# Substitutions in a minibinder against a DUF3870 protein

The target was a DUF3870 domain-containing protein from Bacillales, and the sequence used may represent just one domain of it.

Target sequence: MNSEKKNRILVAGFAQLPKGTTLHEIQKIIACVLIIDTENAIIERASFSFLMDVTNEFISSLVEGKSIENGIDDIVKDIEEYFHVPPQRAVIQSLRSAYDRYIEAKNK

The binding site lay mostly across the target's strands, where small and hydrophobic side chains formed a surface bordered by charged residues. The binder, a 94-residue helical protein, met this surface with its second and third helices.

Starting binder sequence: GRHLLQRLFKELLAAIKAGDYKRVIAVAARIFAQILQQLSDGMHSPLLGPVTDETTRSFADIAQAFLDHPDEAAAHEQAFNRLLDDVERDIRNN

This is the structural model for those sequences.
Amino acid sequence: MNSEKKNRILVAGFAQLPKGTTLHEIQKIIACVLIIDTENAIIERASFSFLMDVTNEFISSLVEGKSIENGIDDIVKDIEEYFHVPPQRAVIQSLRSAYDRYIEAKNK
Amino acid sequence: GRHLLQRLFKELLAAIKAGDYKRVIAVAARIFAQILQQLSDGMHSPLLGPVTDETTRSFADIAQAFLDHPDEAAAHEQAFNRLLDDVERDIRNN
Repeated sequence: MNSEKKNRILVAGFAQLPKGTTLHEIQKIIACVLIIDTENAIIERASFSFLMDVTNEFISSLVEGKSIENGIDDIVKDIEEYFHVPPQRAVIQSLRSAYDRYIEAKNK
Repeated sequence: GRHLLQRLFKELLAAIKAGDYKRVIAVAARIFAQILQQLSDGMHSPLLGPVTDETTRSFADIAQAFLDHPDEAAAHEQAFNRLLDDVERDIRNN
């Protein structure tokens, strides 16, 4: 892919899913992968690794297009407001994990 | 395990070649989660944390290189297979 003056980086993060559920017995870890437009500090694409595509697409819709110039607190607030299921904290932690990798990549 | 990951990597290649970046990132997330689950299931060592961090960075580097140079698929596949070899070794030895 050609990106004249456009910088894209891919970062990944993860978190453990809640223990003691049938879901955890099948899938222990949720992954978050972001493609970030570094020029504008915007999450261009996001994906999560739940089994159901509709779940991944819904969470991605809360995250994609959002500015991370000032951190992820506004995105976290949207997840807290609109994603009311047991894996909510794991989704937030996987996003923070990916964001931390973005900050490390920017500061190298 | 390894058969599934190699099939998912072929899906990643196909999605990149098709320019379907919504599918690219979805498949990438599945690959990454599967690798980490294998590490978590297979390692019972204090080294799990450091190995997970290194594996995360290695996967992201491979995926980034794929996005940047989609026409170098053979090199990216070799890098991915080396990552899988490293994961299998880390599980075997720890």

All structures and binding effects described here were computed, not measured. Each round altered the current lead, meaning the best design up to that point, and was judged against it.

## Round 1: Q37Y/Q64V

The predicted verdict on Q37Y/Q64V was a large loss. In the starting binder, Gln37 on helix 2 hydrogen-bonded to the backbone of target Lys28. Gln64 on helix 3 did the same with target Arg8 and Leu10 while resting against Ile9. The variant could not be placed reliably on the target. Valine's side chain cannot form hydrogen bonds, which offered one explanation, but the effects of the two substitutions could not be separated. Neither was kept.

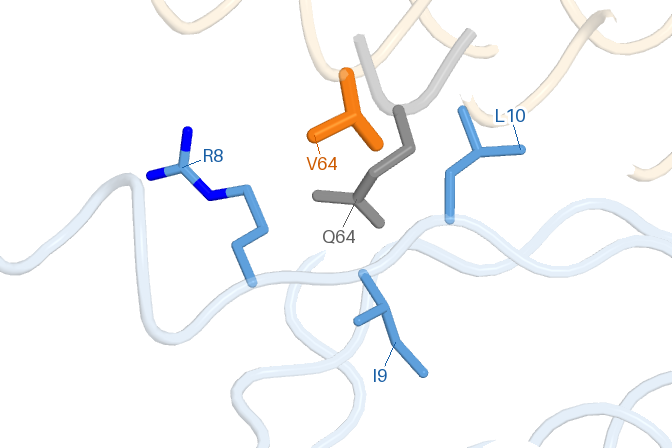
Q64V beside target Arg8, Ile9 and Leu10, with the old side chain in gray, the new one in orange and target residues in blue. Dashes in these pictures mark polar contacts in a single prediction; a bond that most other predictions lack is treated as absent in the text.

## Round 2: A33V

Under A33V, the binder's computed affinity moved downward. Ala33 on helix 2 had only grazed target Ile29, Ala31 and Ser49, whereas valine pressed against Gln27 and Ala31. Some contacts formed elsewhere, but binder Ala29 lost target Ser47 and binder Phe32 lost target Ala31. The branched side chain probably crowded a close fit, and alanine stayed.

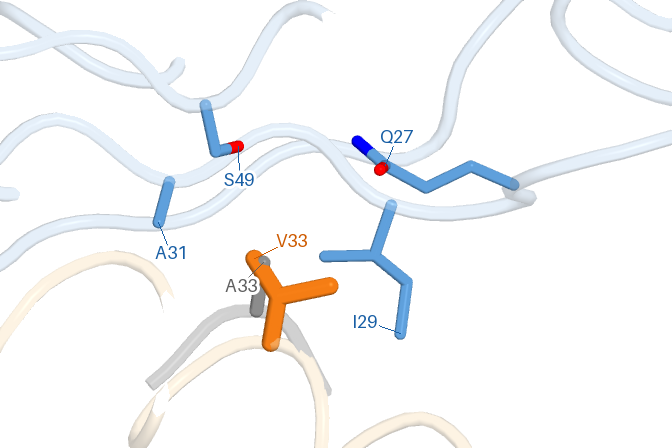
A33V with target Gln27, Ile29, Ala31 and Ser49.

## Round 3: Q37R

With Q37R, predicted binding was essentially unaffected. Arginine hydrogen-bonded to the backbone of target Ile26, replacing glutamine's bond to Lys28. One backbone partner apparently served about as well as the other. The starting design remained the current lead.

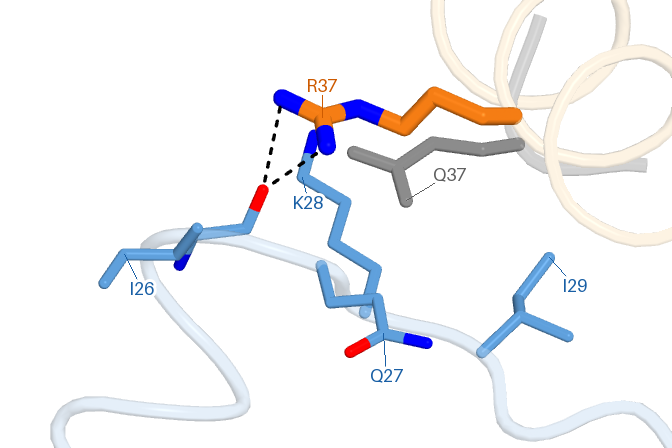
Q37R with target Ile26, Gln27, Lys28 and Ile29.

## Round 4: A26K/F32L

A26K/F32L improved the modelled affinity for the target. On helix 2, Ala26 had just brushed target Ser47, while the longer, positively charged lysine formed a salt bridge with target Asp53. Binder Phe32 had covered target Ala12, Gly13, Phe14 and Ala31, of which leucine retained only Ala31. Binder Thr56 and Arg57 also gained packing against target Phe14 and Arg101, respectively.

The benefit could have come from the charge pair, an easier fit for the smaller leucine, or both. The two substitutions were carried forward together.

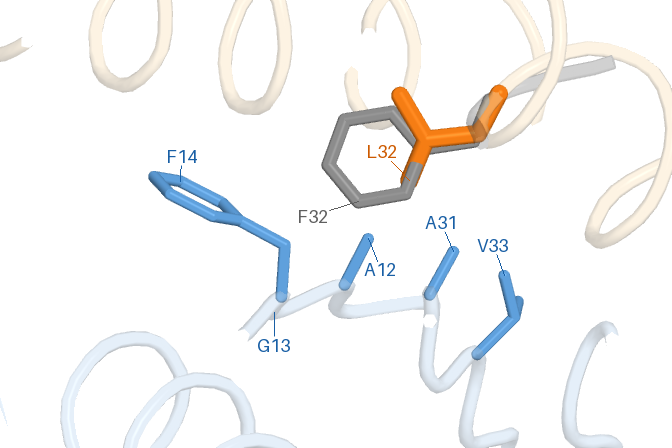
F32L with target Ala12, Gly13, Phe14, Ala31 and Val33.

## Round 5: D41E

For D41E, the computed verdict was neutral. Asp41 on helix 2 had formed a salt bridge with target Lys28, while glutamate, equally charged but longer, found no lasting partner. The bridge therefore seemed to contribute little, as often happens when water competes for the charges. Asp41 was retained.

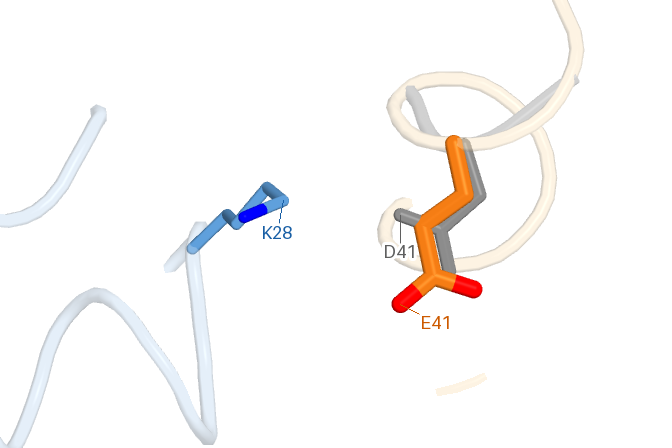
D41E with target Lys28.

## Round 6: L32F/A33S

Under L32F/A33S, predicted affinity fell. The restored phenylalanine reached target Ala12 and Gly13 as well as Ala31, and serine turned alanine's light touch on target Ser49 into a hydrogen bond. Binder Thr56, meanwhile, lost contact with target Phe14.

Extra bulk at either position may have disturbed the seating of helix 2, and a new hydrogen bond must also repay the cost of shedding water. Neither substitution could be blamed alone, and both were dropped.

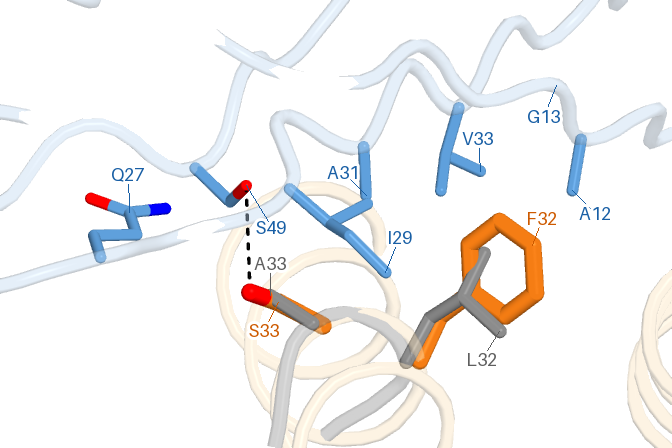
L32F/A33S with target Ala12, Gly13, Gln27, Ile29, Ala31, Val33 and Ser49.

## Round 7: A73D

With A73D, modelled binding stayed about the same. Position 73 sat on helix 4, where neither alanine nor aspartate engaged the target consistently. Contacts appeared elsewhere, from binder Tyr21 to target Arg8 and from binder Ala28 to target Val33, without evident benefit. The substitution was not kept.

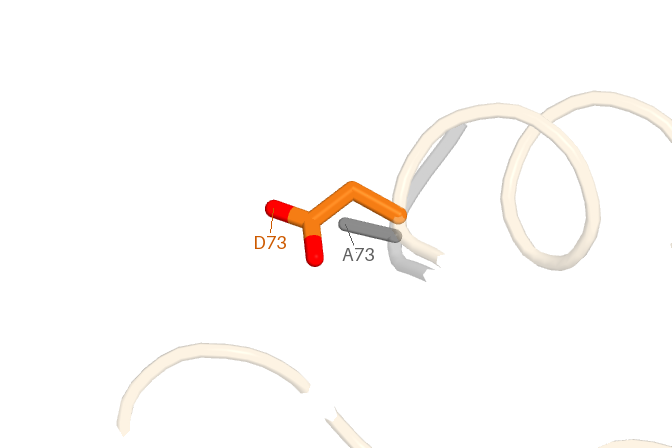
A73D, with no target residue near enough to be drawn.

## Round 8: H69D

H69D left predicted affinity much as it was. Neither histidine nor aspartate at this binder loop position held a persistent contact with the target, which probably explained why the added negative charge mattered so little. The current lead was unchanged.

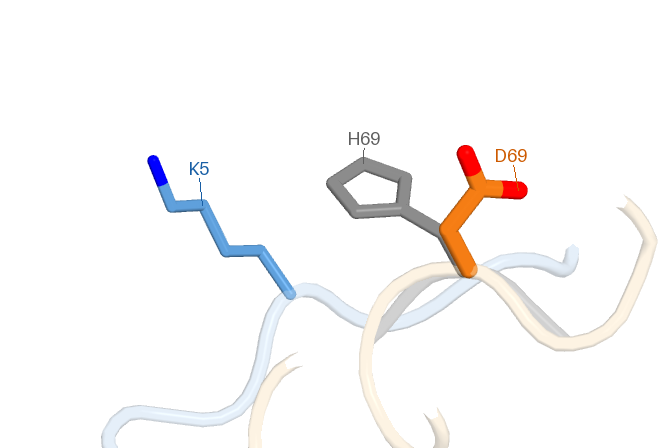
H69D with target Lys5.

## Round 9: L36P

The computed verdict on L36P was a loss. Leu36 on helix 2 had lain against target Phe14 and Ile29, but proline reached only Ile29. Although new packing appeared elsewhere, binder Gln37 lost its hydrogen bond to target Lys28, and Asp41 lost its salt bridge to the same residue. Proline lacks the backbone amide hydrogen that a helix uses, so it may have distorted this stretch as well as removing hydrophobic surface. Leucine stayed.

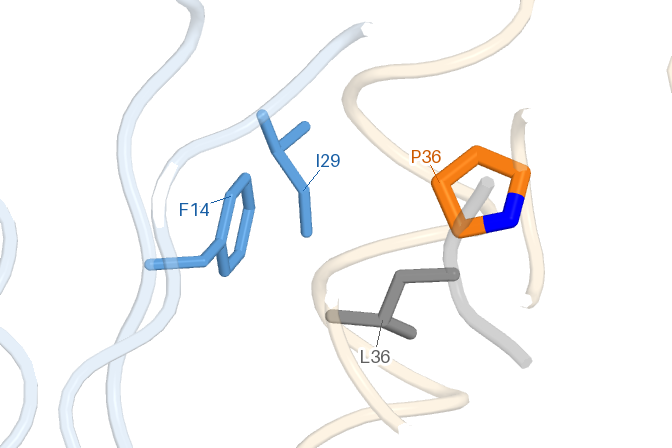
L36P with target Phe14 and Ile29.

## Round 10: Y21N

Under Y21N, the expected affinity hardly moved. Tyr21 on helix 2 had leaned on target Arg45, whereas the shorter asparagine only skimmed Arg8 and Arg45. Binder Leu67 also lost its contact with target Leu10. The aromatic ring appeared dispensable, but its removal offered no advantage and was not carried forward.

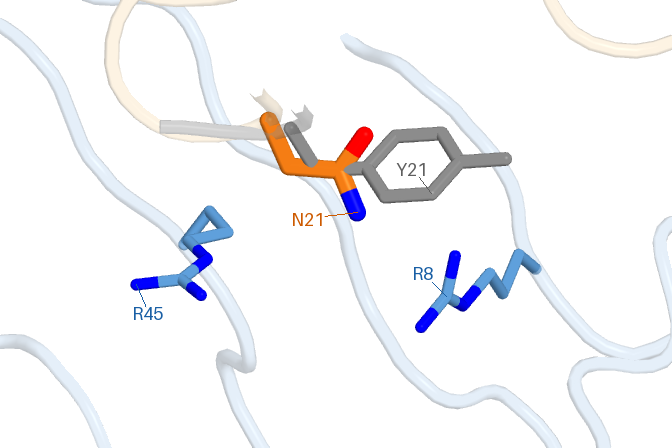
Y21N with target Arg8 and Arg45.

## Round 11: D41N

With D41N, predicted binding was largely unaffected. Asparagine preserved aspartate's size but removed its charge, reducing the salt bridge with target Lys28 to a glancing contact. Together with D41E, this suggested that the bridge was optional. The current lead kept Asp41.

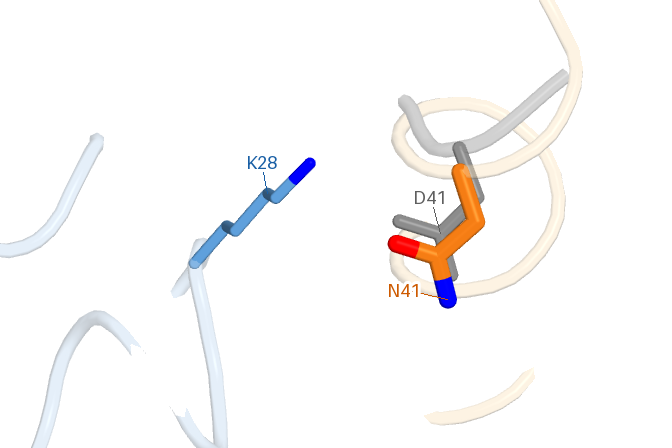
D41N with target Lys28.

## Round 12: I25F

I25F weakened the computed affinity. Ile25 on helix 2 had nestled among target Val33, Leu34, Ile35, Arg45, Ala46 and Ser47. Phenylalanine kept the packing with only Ile35 and Arg45, and made a backbone hydrogen bond to Ser47. Binder Ala29 gained target Phe48 and Ser49, while binder Leu67 lost target Leu10. The ring was probably too large for the space and shifted the binder. It was not kept.

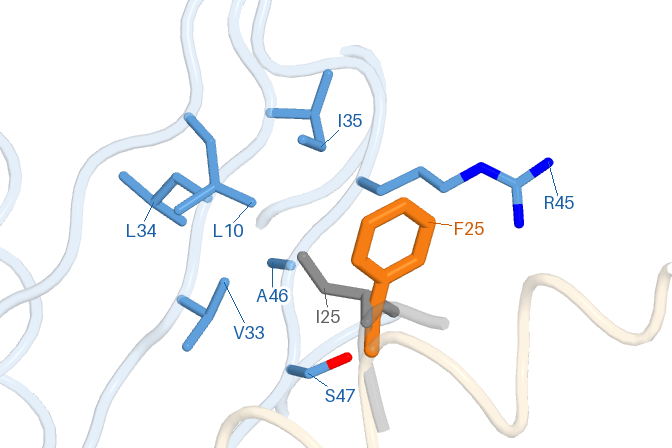
I25F with target Leu10, Val33, Leu34, Ile35, Arg45, Ala46 and Ser47.

## Round 13: L67D

For L67D, the predicted verdict was a large loss. Leu67 on helix 3 had rested on target Leu10, and with aspartate there, no dependable bound arrangement emerged. Placing a charge against a hydrophobic side chain is generally costly, although losing the leucine could itself have been enough. The current lead stood.

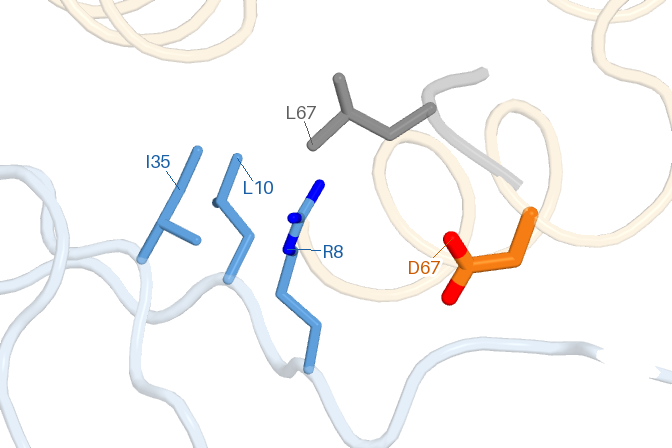
L67D laid onto the earlier design's pose, with target Arg8, Leu10 and Ile35.

## Round 14: T52Q

Under T52Q, the modelled affinity moved upward. Both threonine and glutamine at this helix 3 position lay against target Phe14, while binder Thr56 lost its contact with that ring. The longer, more flexible glutamine may have fitted the ring better, but the contacts alone did not explain the gain. T52Q joined A26K/F32L in the current lead.

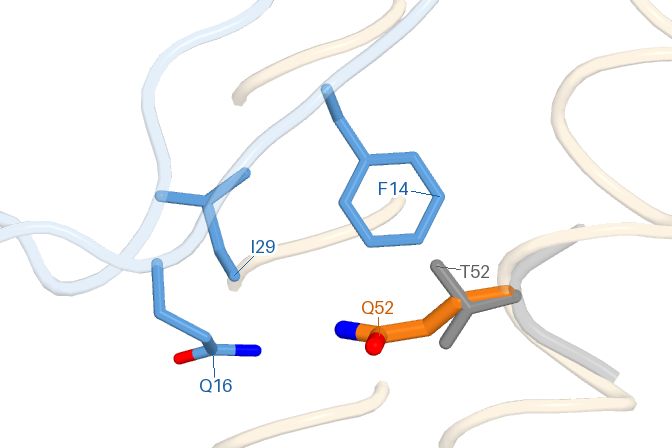
T52Q with target Phe14, Gln16 and Ile29.

## Round 15: L67G

With L67G, predicted binding was far worse. Glycine removed the side chain that had met target Leu10, and the binder's placement became uncertain. Because aspartate had also fared badly, the simplest shared explanation was the loss of leucine's hydrophobic bulk, perhaps compounded by a less stable helix. Leu67 was retained.

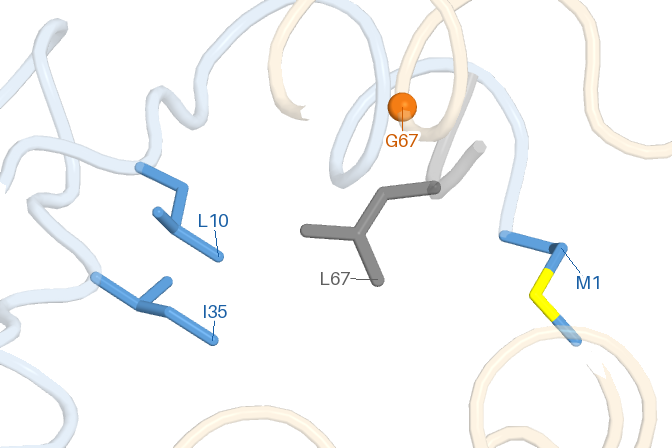
L67G with target Met1, Leu10 and Ile35.

## Round 16: I25V

I25V improved the predicted affinity. Valine, one carbon smaller than isoleucine, gave up target Leu34 but kept Val33, Ile35, Arg45, Ala46 and Ser47. Binder Tyr21 and Val24 both gained contact with target Ile35. The smaller side chain plausibly let helix 2 settle more closely, a reading consistent with the loss under phenylalanine. I25V was carried forward.

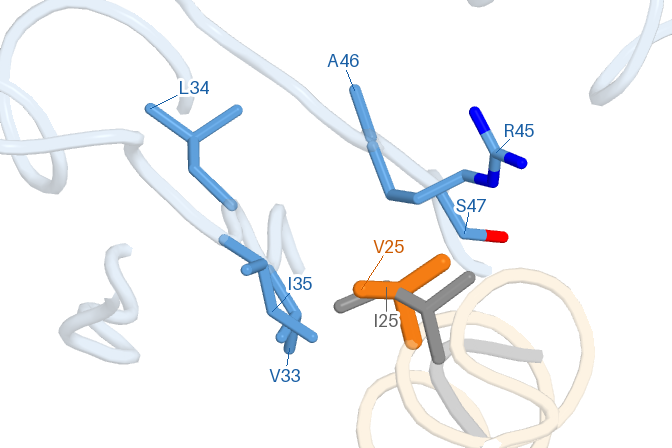
I25V with target Val33, Leu34, Ile35, Arg45, Ala46 and Ser47.

## Round 17: A28V

The computed verdict on A28V was neutral. Ala28 on helix 2 had touched target Val33, and valine reached Leu10 too, but binder Val24 lost its contact with target Ile35. These changes may have cancelled out, and alanine stayed.

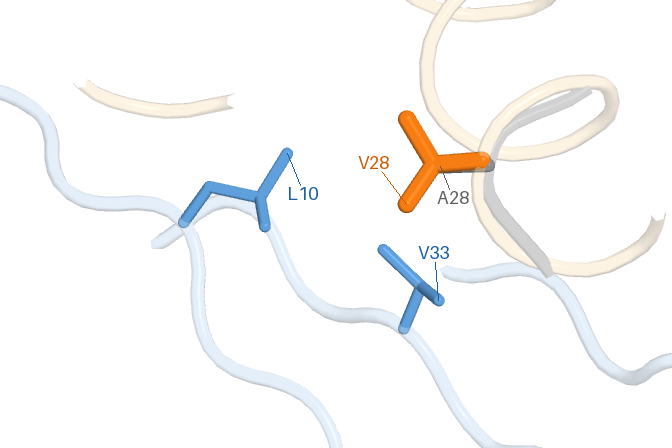
A28V with target Leu10 and Val33.

## The resulting design: I25V/A26K/F32L/T52Q

The best design overall was the one from round 16. It was predicted to bind far better than the starting binder, and its interface was modelled with confidence.

Final binder sequence: GRHLLQRLFKELLAAIKAGDYKRVVKVAARILAQILQQLSDGMHSPLLGPVQDETTRSFADIAQAFLDHPDEAAAHEQAFNRLLDDVERDIRNN

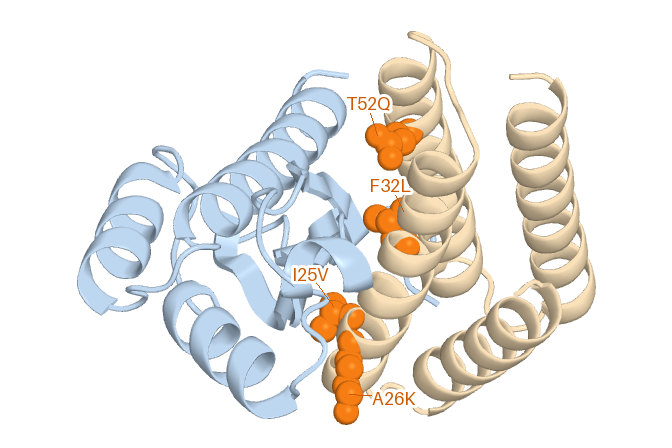
The whole final complex, with the target in pale blue, the binder in pale orange and the side chains changed by I25V/A26K/F32L/T52Q as orange spheres.

## What the predictions favored for this target

Along binder helix 2, the predictions favored hydrophobic side chains of modest size. Valine suited position 25, against target Val33, Ile35 and the strand from Arg45 to Ser47. Alanine suited position 33, and leucine at 36 covered target Phe14 and Ile29. Binder Lys26, paired with target Asp53, and Leu32, over target Ala31, were favored as a combination.

On helix 3, they favored leucine at 67 beside target Leu10 and glutamine at 52 beside target Phe14. Binder Gln64 also seemed worth preserving for its hydrogen bonds to the target backbone, though it was never changed alone. Binder positions 21, 28, 37, 41, 69 and 73 tolerated the single substitutions tried.

The changes to avoid were an aromatic ring at 25, added bulk around 32 and 33, proline at 36, aspartate or glycine at 67, and the Q37Y/Q64V pair. Overall, the predictions favored a binder with compact side chains where helix 2 met the strands and with its leucines at 36 and 67 intact.